# Nanobody mutations against a Streptomyces muconolactone isomerase domain protein

The target is a muconolactone isomerase domain-containing protein from Streptomyces, and the sequence used may represent one domain of it. Its site lies mainly on β-strands and an adjoining loop, where acidic side chains border hydrophobic ones.

Target sequence: METPNTPDSGDEEHAVIAHFRLASDGFGDVDQRERIHEAEQAMEAATEKAGVGEVDGNEFGGGEAVVYAYGPDADALFKVLEPTLRSLPFRPAHILLRRGDSETRVDL

Starting nanobody: QVQLQESGGGLVQAGGSLRLSCAASGSSVFIVRMGWYRQAPGKQREFVAISGPLGTEYAGSVKGRFTISRDNAKNTVYLQMNSLEPEDTAVYYCNVRRRRVDYWGQGTQVTVSA

Numbering is sequential along each chain, without an antibody scheme. All structures and effects are computed, and none is measured experimentally. Each mutant is made from, and compared with, the running best, initially the starting nanobody.

## R98A

R98A in CDR3 is predicted to be damaging. Binder Arg98 forms a salt bridge with target Glu13 and rests against target Tyr70. Alanine lacks the charge and reach for this, which may explain why no reliable pose emerges.

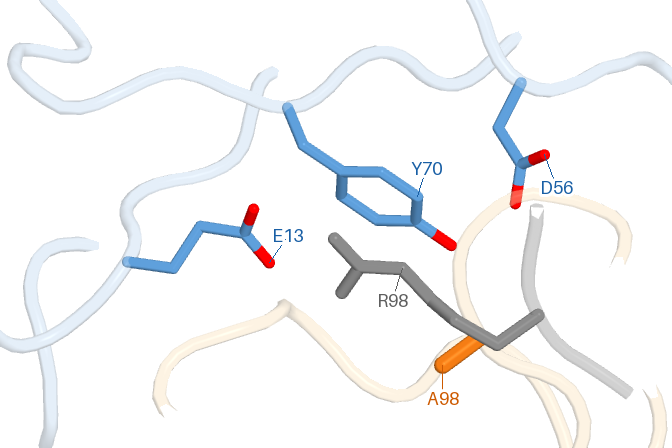
R98A overlaid on the earlier pose near target Glu13, Asp56 and Tyr70, with the old side chain gray, the new one orange and target residues blue. Here and below, any dashes link polar atoms that lie close in one sampled model; the description keeps to bonds found in a majority of the models.

## R99L

With R99L in CDR3, the nanobody is predicted to bind far better. Binder Arg99 forms salt bridges with target Glu13 and Glu54. Leucine gives these up but packs against target Glu54, Asp56 and Tyr70, keeping the backbone hydrogen bond to Asp56. Compact nonpolar packing apparently outweighs charge pairing here. This mutant becomes the running best.

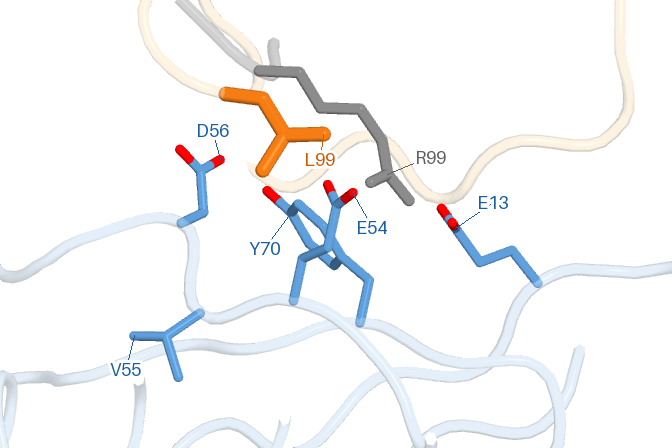
R99L with target Glu13, Glu54, Asp56 and Tyr70.

## L54W/L99T

L54W/L99T is predicted to be strongly deleterious, and its pose is uncertain. Binder Leu54 in CDR2 lies against target Glu59, Phe60 and Val66. Tryptophan may be too bulky there, while threonine may be too short and polar to replace binder Leu99. Their effects cannot be separated.

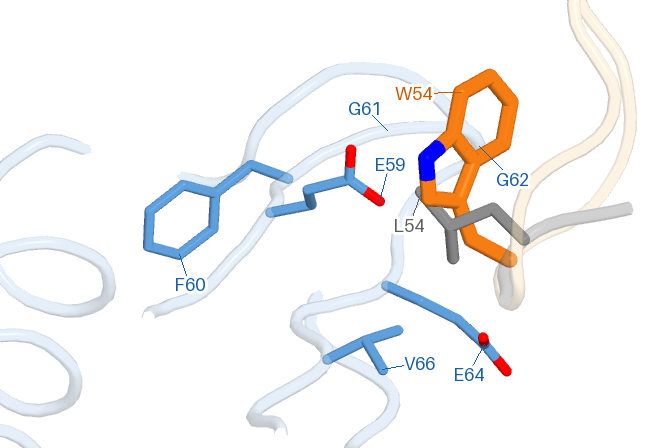
L54W with target Glu59, Phe60, Glu64 and Val66.

## L54H/R100L

The L54H/R100L mutant is predicted to bind much worse, with no dependable pose. Histidine puts a polar ring where binder Leu54 packs. In CDR3, binder Arg100 only grazes target Glu44, Val55 and Asp56, but its charge may suit this acidic area. Either mutation could be responsible.

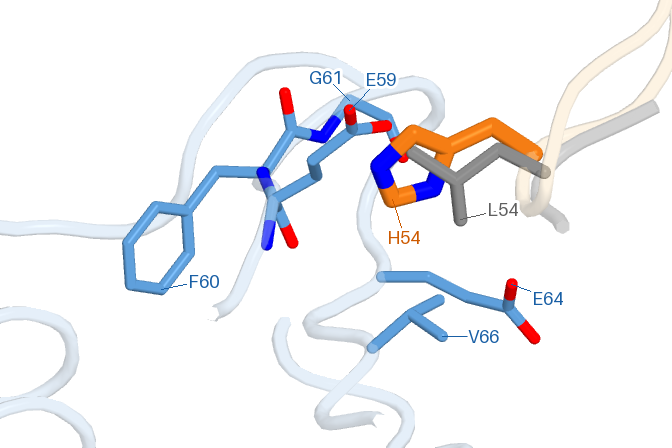
L54H with target Glu59, Phe60, Glu64 and Val66.

## P53F

P53F in CDR2 is predicted to be deleterious. Binder Pro53 contacts target Glu59, Val66 and Tyr68. Phenylalanine keeps Val66, reaches target Ile17, His19 and Leu96, and hydrogen-bonds to Glu59 through its backbone. However, it loses Tyr68, and binder Phe30 stops packing against target Glu13, so the ring may fit awkwardly despite its reach.

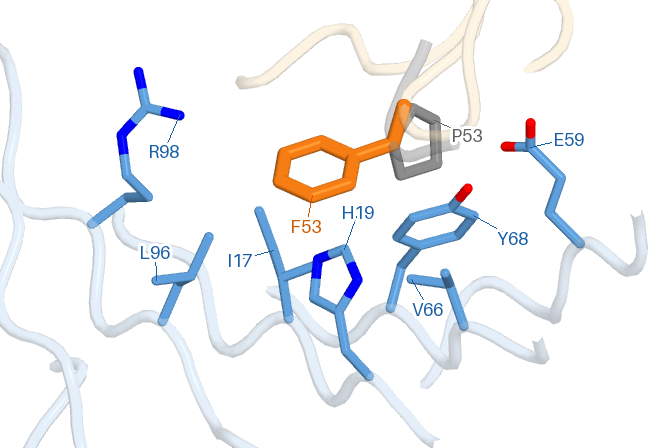
P53F with target Ile17, His19, Glu59, Val66, Tyr68 and Leu96.

## G52K

G52K in CDR2 is predicted to be neutral. Binder Gly52 has no consistent contact, whereas lysine forms a salt bridge with target Glu59. Binder Arg33 meanwhile switches from Glu59 to target Asp56, and the rearrangement seems to bring no net gain. The mutation is not kept.

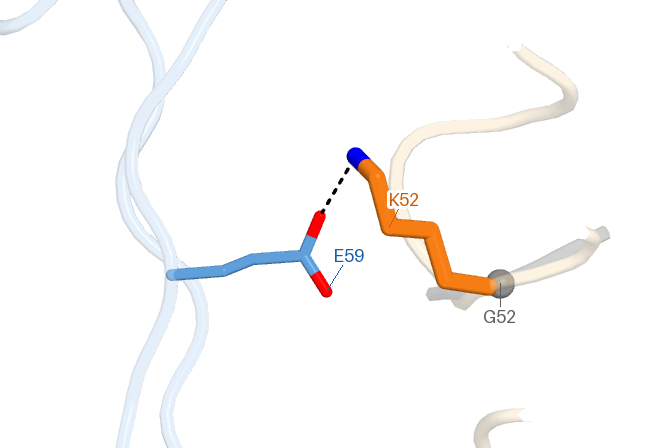
G52K with target Glu59.

## P53I/L99R

P53I/L99R is predicted to be highly damaging. Binder Ile53 packs against target Ile17, Val66 and Tyr68. Binder Arg99 regains its salt bridge with target Glu54 but lacks leucine's packing on Asp56 and Tyr70, and binder Ser28 loses a backbone hydrogen bond to target Glu13. Reversing R99L is the likely cause, though this pair alone cannot establish that.

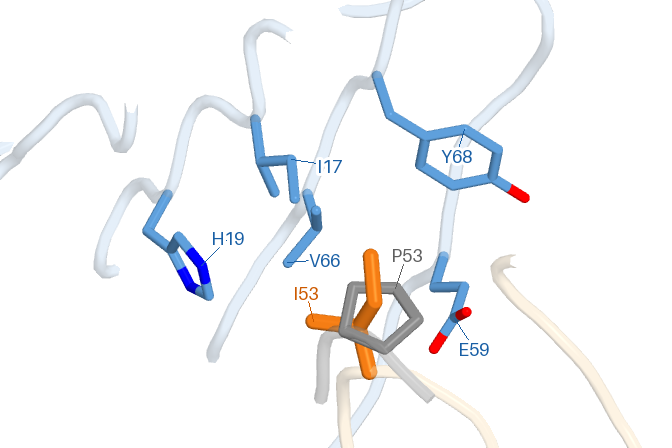
P53I with target Ile17, Glu59, Val66 and Tyr68.

## V29L

V29L in CDR1 is predicted to be tolerated, without benefit. Both side chains only brush target Glu13, so the extra carbon appears to add little. The running best is unchanged.

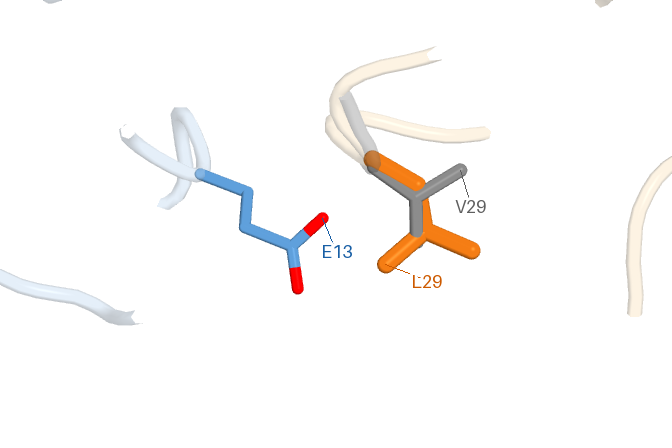
V29L with target Glu13.

## P53I

On its own, P53I is predicted to be advantageous. Isoleucine retains proline's contacts with target Val66 and Tyr68 and adds Ile17. Unlike proline, it has a backbone NH, and the backbones of binder residues 53 and 54 now hydrogen-bond to target Glu59. Phenylalanine allows these bonds too, so the branched shape probably matters. This mutant becomes the running best, and it points to L99R as the liability in the preceding pair.

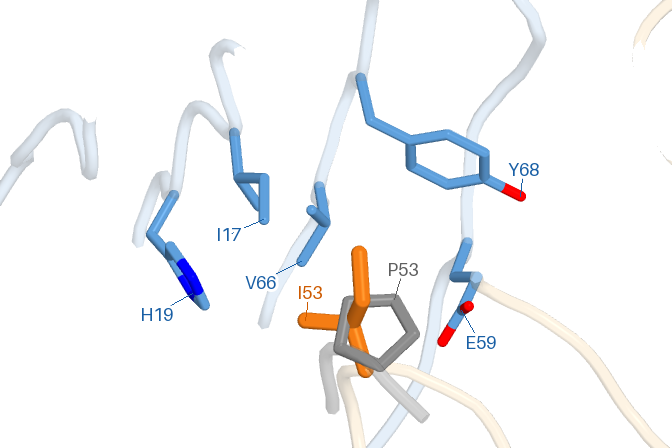
P53I with target Ile17, His19, Glu59, Val66 and Tyr68.

## R33L/I53V

The predicted effect of R33L/I53V is neutral. In CDR1, binder Leu33 gives up arginine's salt bridge with target Glu59 and makes only marginal contact. Binder Val53 preserves isoleucine's packing partners and backbone hydrogen bond, suggesting that a smaller branched residue can serve. Neither mutation is kept.

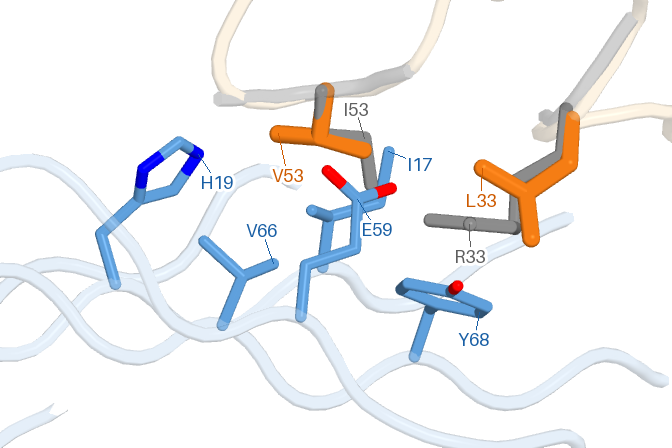
R33L and I53V with target Ile17, Glu59, Val66 and Tyr68.

## V29L/G52K

Together, V29L and G52K are predicted to be beneficial. Binder Leu29 has less contact with target Glu13 than valine does, while binder Lys52 packs against target Glu59 without a salt bridge. Binder Arg33 moves from Glu59 to pair with target Asp56 and hydrogen-bond to target Tyr68. Each mutation is neutral alone in the Pro53 background, so the gain cannot be assigned to either. Both enter the running best.

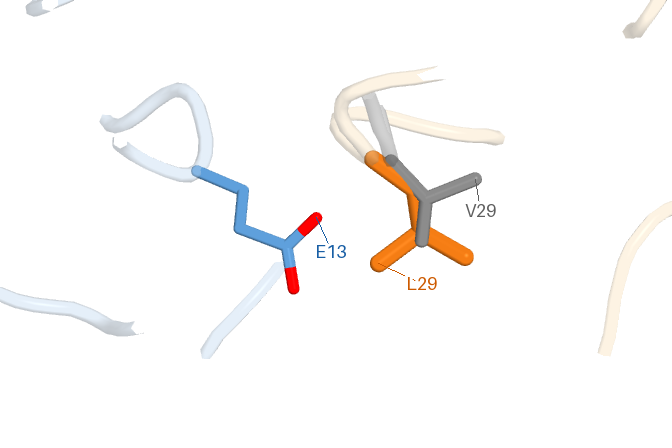
V29L with target Glu13.

## V32M

V32M in CDR1 is predicted to be neutral and is not retained. Methionine keeps valine's packing against target Tyr68 and Tyr70 and reaches target Ile17. Binder Phe30 and Ile53 both lose Ile17, so packing seems mostly to be redistributed.

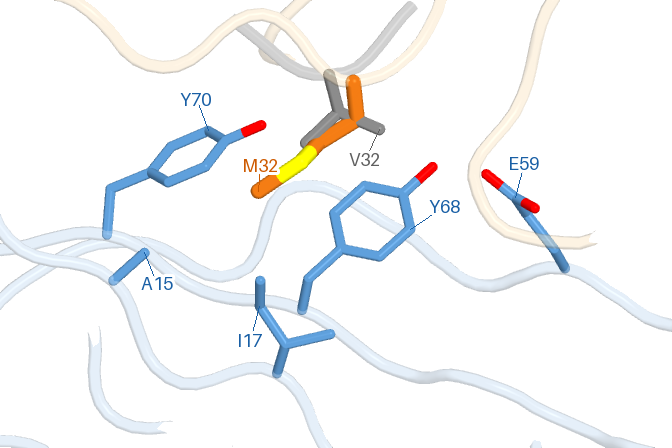
V32M with target Ile17, Tyr68 and Tyr70.

## R98H

R98H is predicted to be severely damaging, and no trustworthy pose is found. Histidine is shorter than arginine and mostly uncharged, so it probably cannot sustain the salt bridge with target Glu13 while touching target Tyr70. This agrees with R98A.

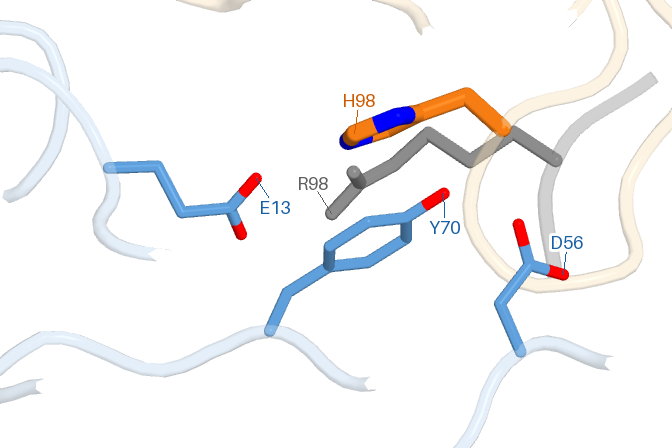
R98H overlaid on the earlier pose near target Glu13, Asp56 and Tyr70.

## I53F/L99F

With I53F/L99F, binding is predicted to be far worse. Binder Phe53 gains target His19 but loses packing on Glu59 and Tyr68, and binder Arg33 loses its hydrogen bond to Tyr68. Binder Phe99 keeps all of leucine's partners, so its contacts reveal no defect. P53F casts suspicion on position 53, but either ring may contribute.

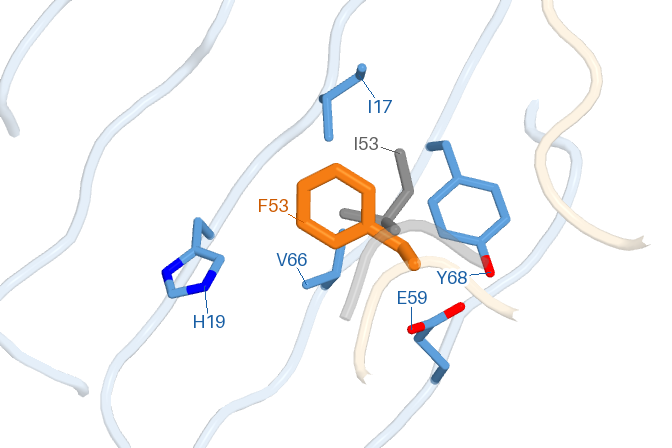
I53F with target Ile17, His19, Glu59, Val66 and Tyr68.

## R33A

R33A is predicted to be tolerated, with no gain, and is not adopted. Alanine loses the salt bridge to target Asp56 and both the hydrogen bond and packing with target Tyr68. These interactions evidently contribute little overall, consistent with R33L/I53V.

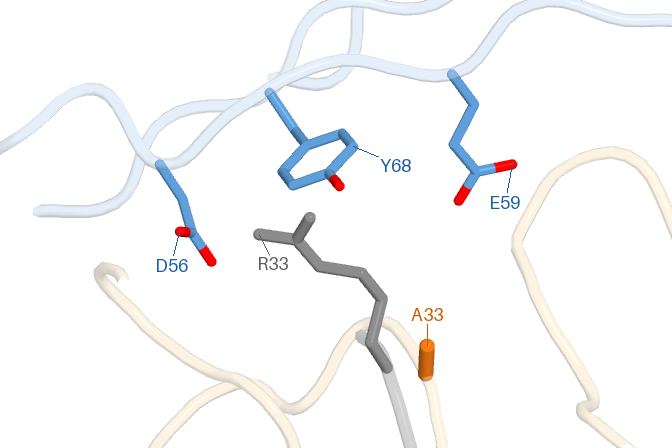
R33A with target Asp56, Glu59 and Tyr68.

## S28N/L54F

S28N/L54F is predicted to be very deleterious, leaving the pose unresolved. Binder Ser28 in CDR1 shares a backbone hydrogen bond with target Glu13, and binder Leu54 fits against target Glu59, Phe60, Gly61, Glu64 and Val66. A larger side chain could disturb either arrangement, and neither mutation is isolated.

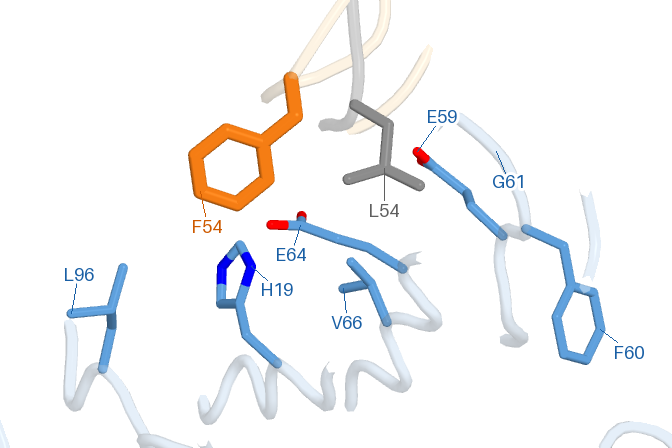
L54F overlaid on the earlier pose near target Glu59, Phe60, Gly61, Glu64 and Val66.

## S28D

The S28D mutant is predicted to bind far worse and has no credible pose. Serine's bond to target Glu13 uses only backbone atoms, so that contact does not explain the result. A larger residue may disturb the loop, and aspartate may also be repelled by target Asp11, Glu12 and Glu13.

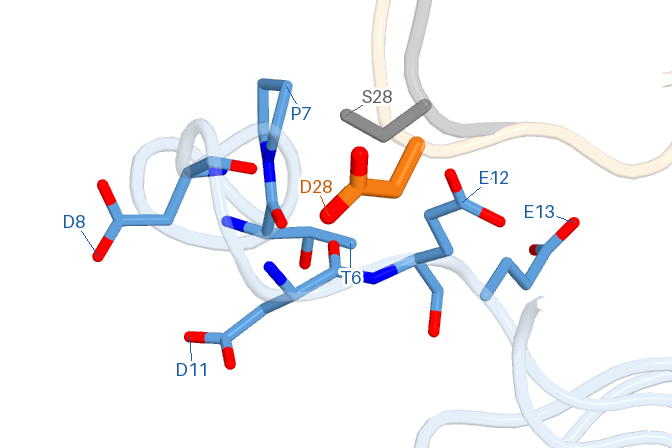
S28D overlaid on the earlier pose near target Asp8, Asp11, Glu12 and Glu13.

## The best design

The best design carries V29L/G52K/P53I/R99L. It has a confidently modelled interface and is predicted to bind far better than the starting nanobody.

Final sequence: QVQLQESGGGLVQAGGSLRLSCAASGSSLFIVRMGWYRQAPGKQREFVAISKILGTEYAGSVKGRFTISRDNAKNTVYLQMNSLEPEDTAVYYCNVRRLRVDYWGQGTQVTVSA

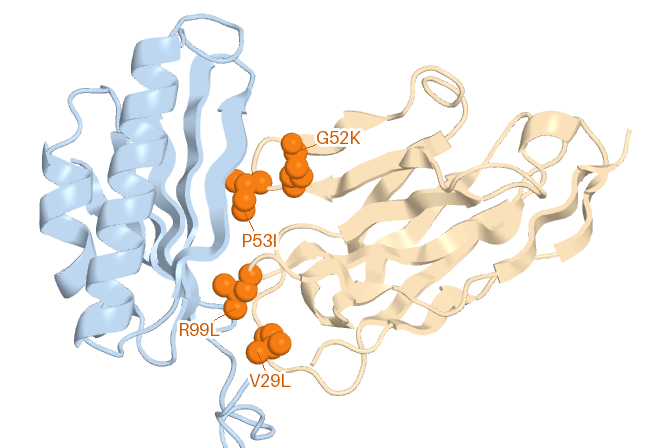
The final complex, with the target pale blue, the binder pale orange and side chains that differ from the start shown as orange spheres.

## What the target wants from a binder

The predictions favor aliphatic packing on this acidic site, with positive charge in selected places. Binder position 98 calls for arginine, reaching target Glu13 and Tyr70, whereas position 99 prefers leucine against target Glu54, Asp56 and Tyr70. Position 53 suits isoleucine, or probably valine, which covers target Ile17, Val66 and Tyr68 and leaves the backbone free to bond to Glu59.

Binder Ser28 and Leu54 are best retained, although Leu54 is only ever replaced alongside another mutation. Binder Phe30, never mutated, and Val32 supply further packing around target Tyr70. Leu29 and Lys52 are favored as a pair, while the binder's Arg33 appears dispensable.

The predictions argue against alanine or histidine at binder position 98, a return to arginine at 99, phenylalanine at 53, aspartate at 28 and, less certainly, aromatic rings at 54.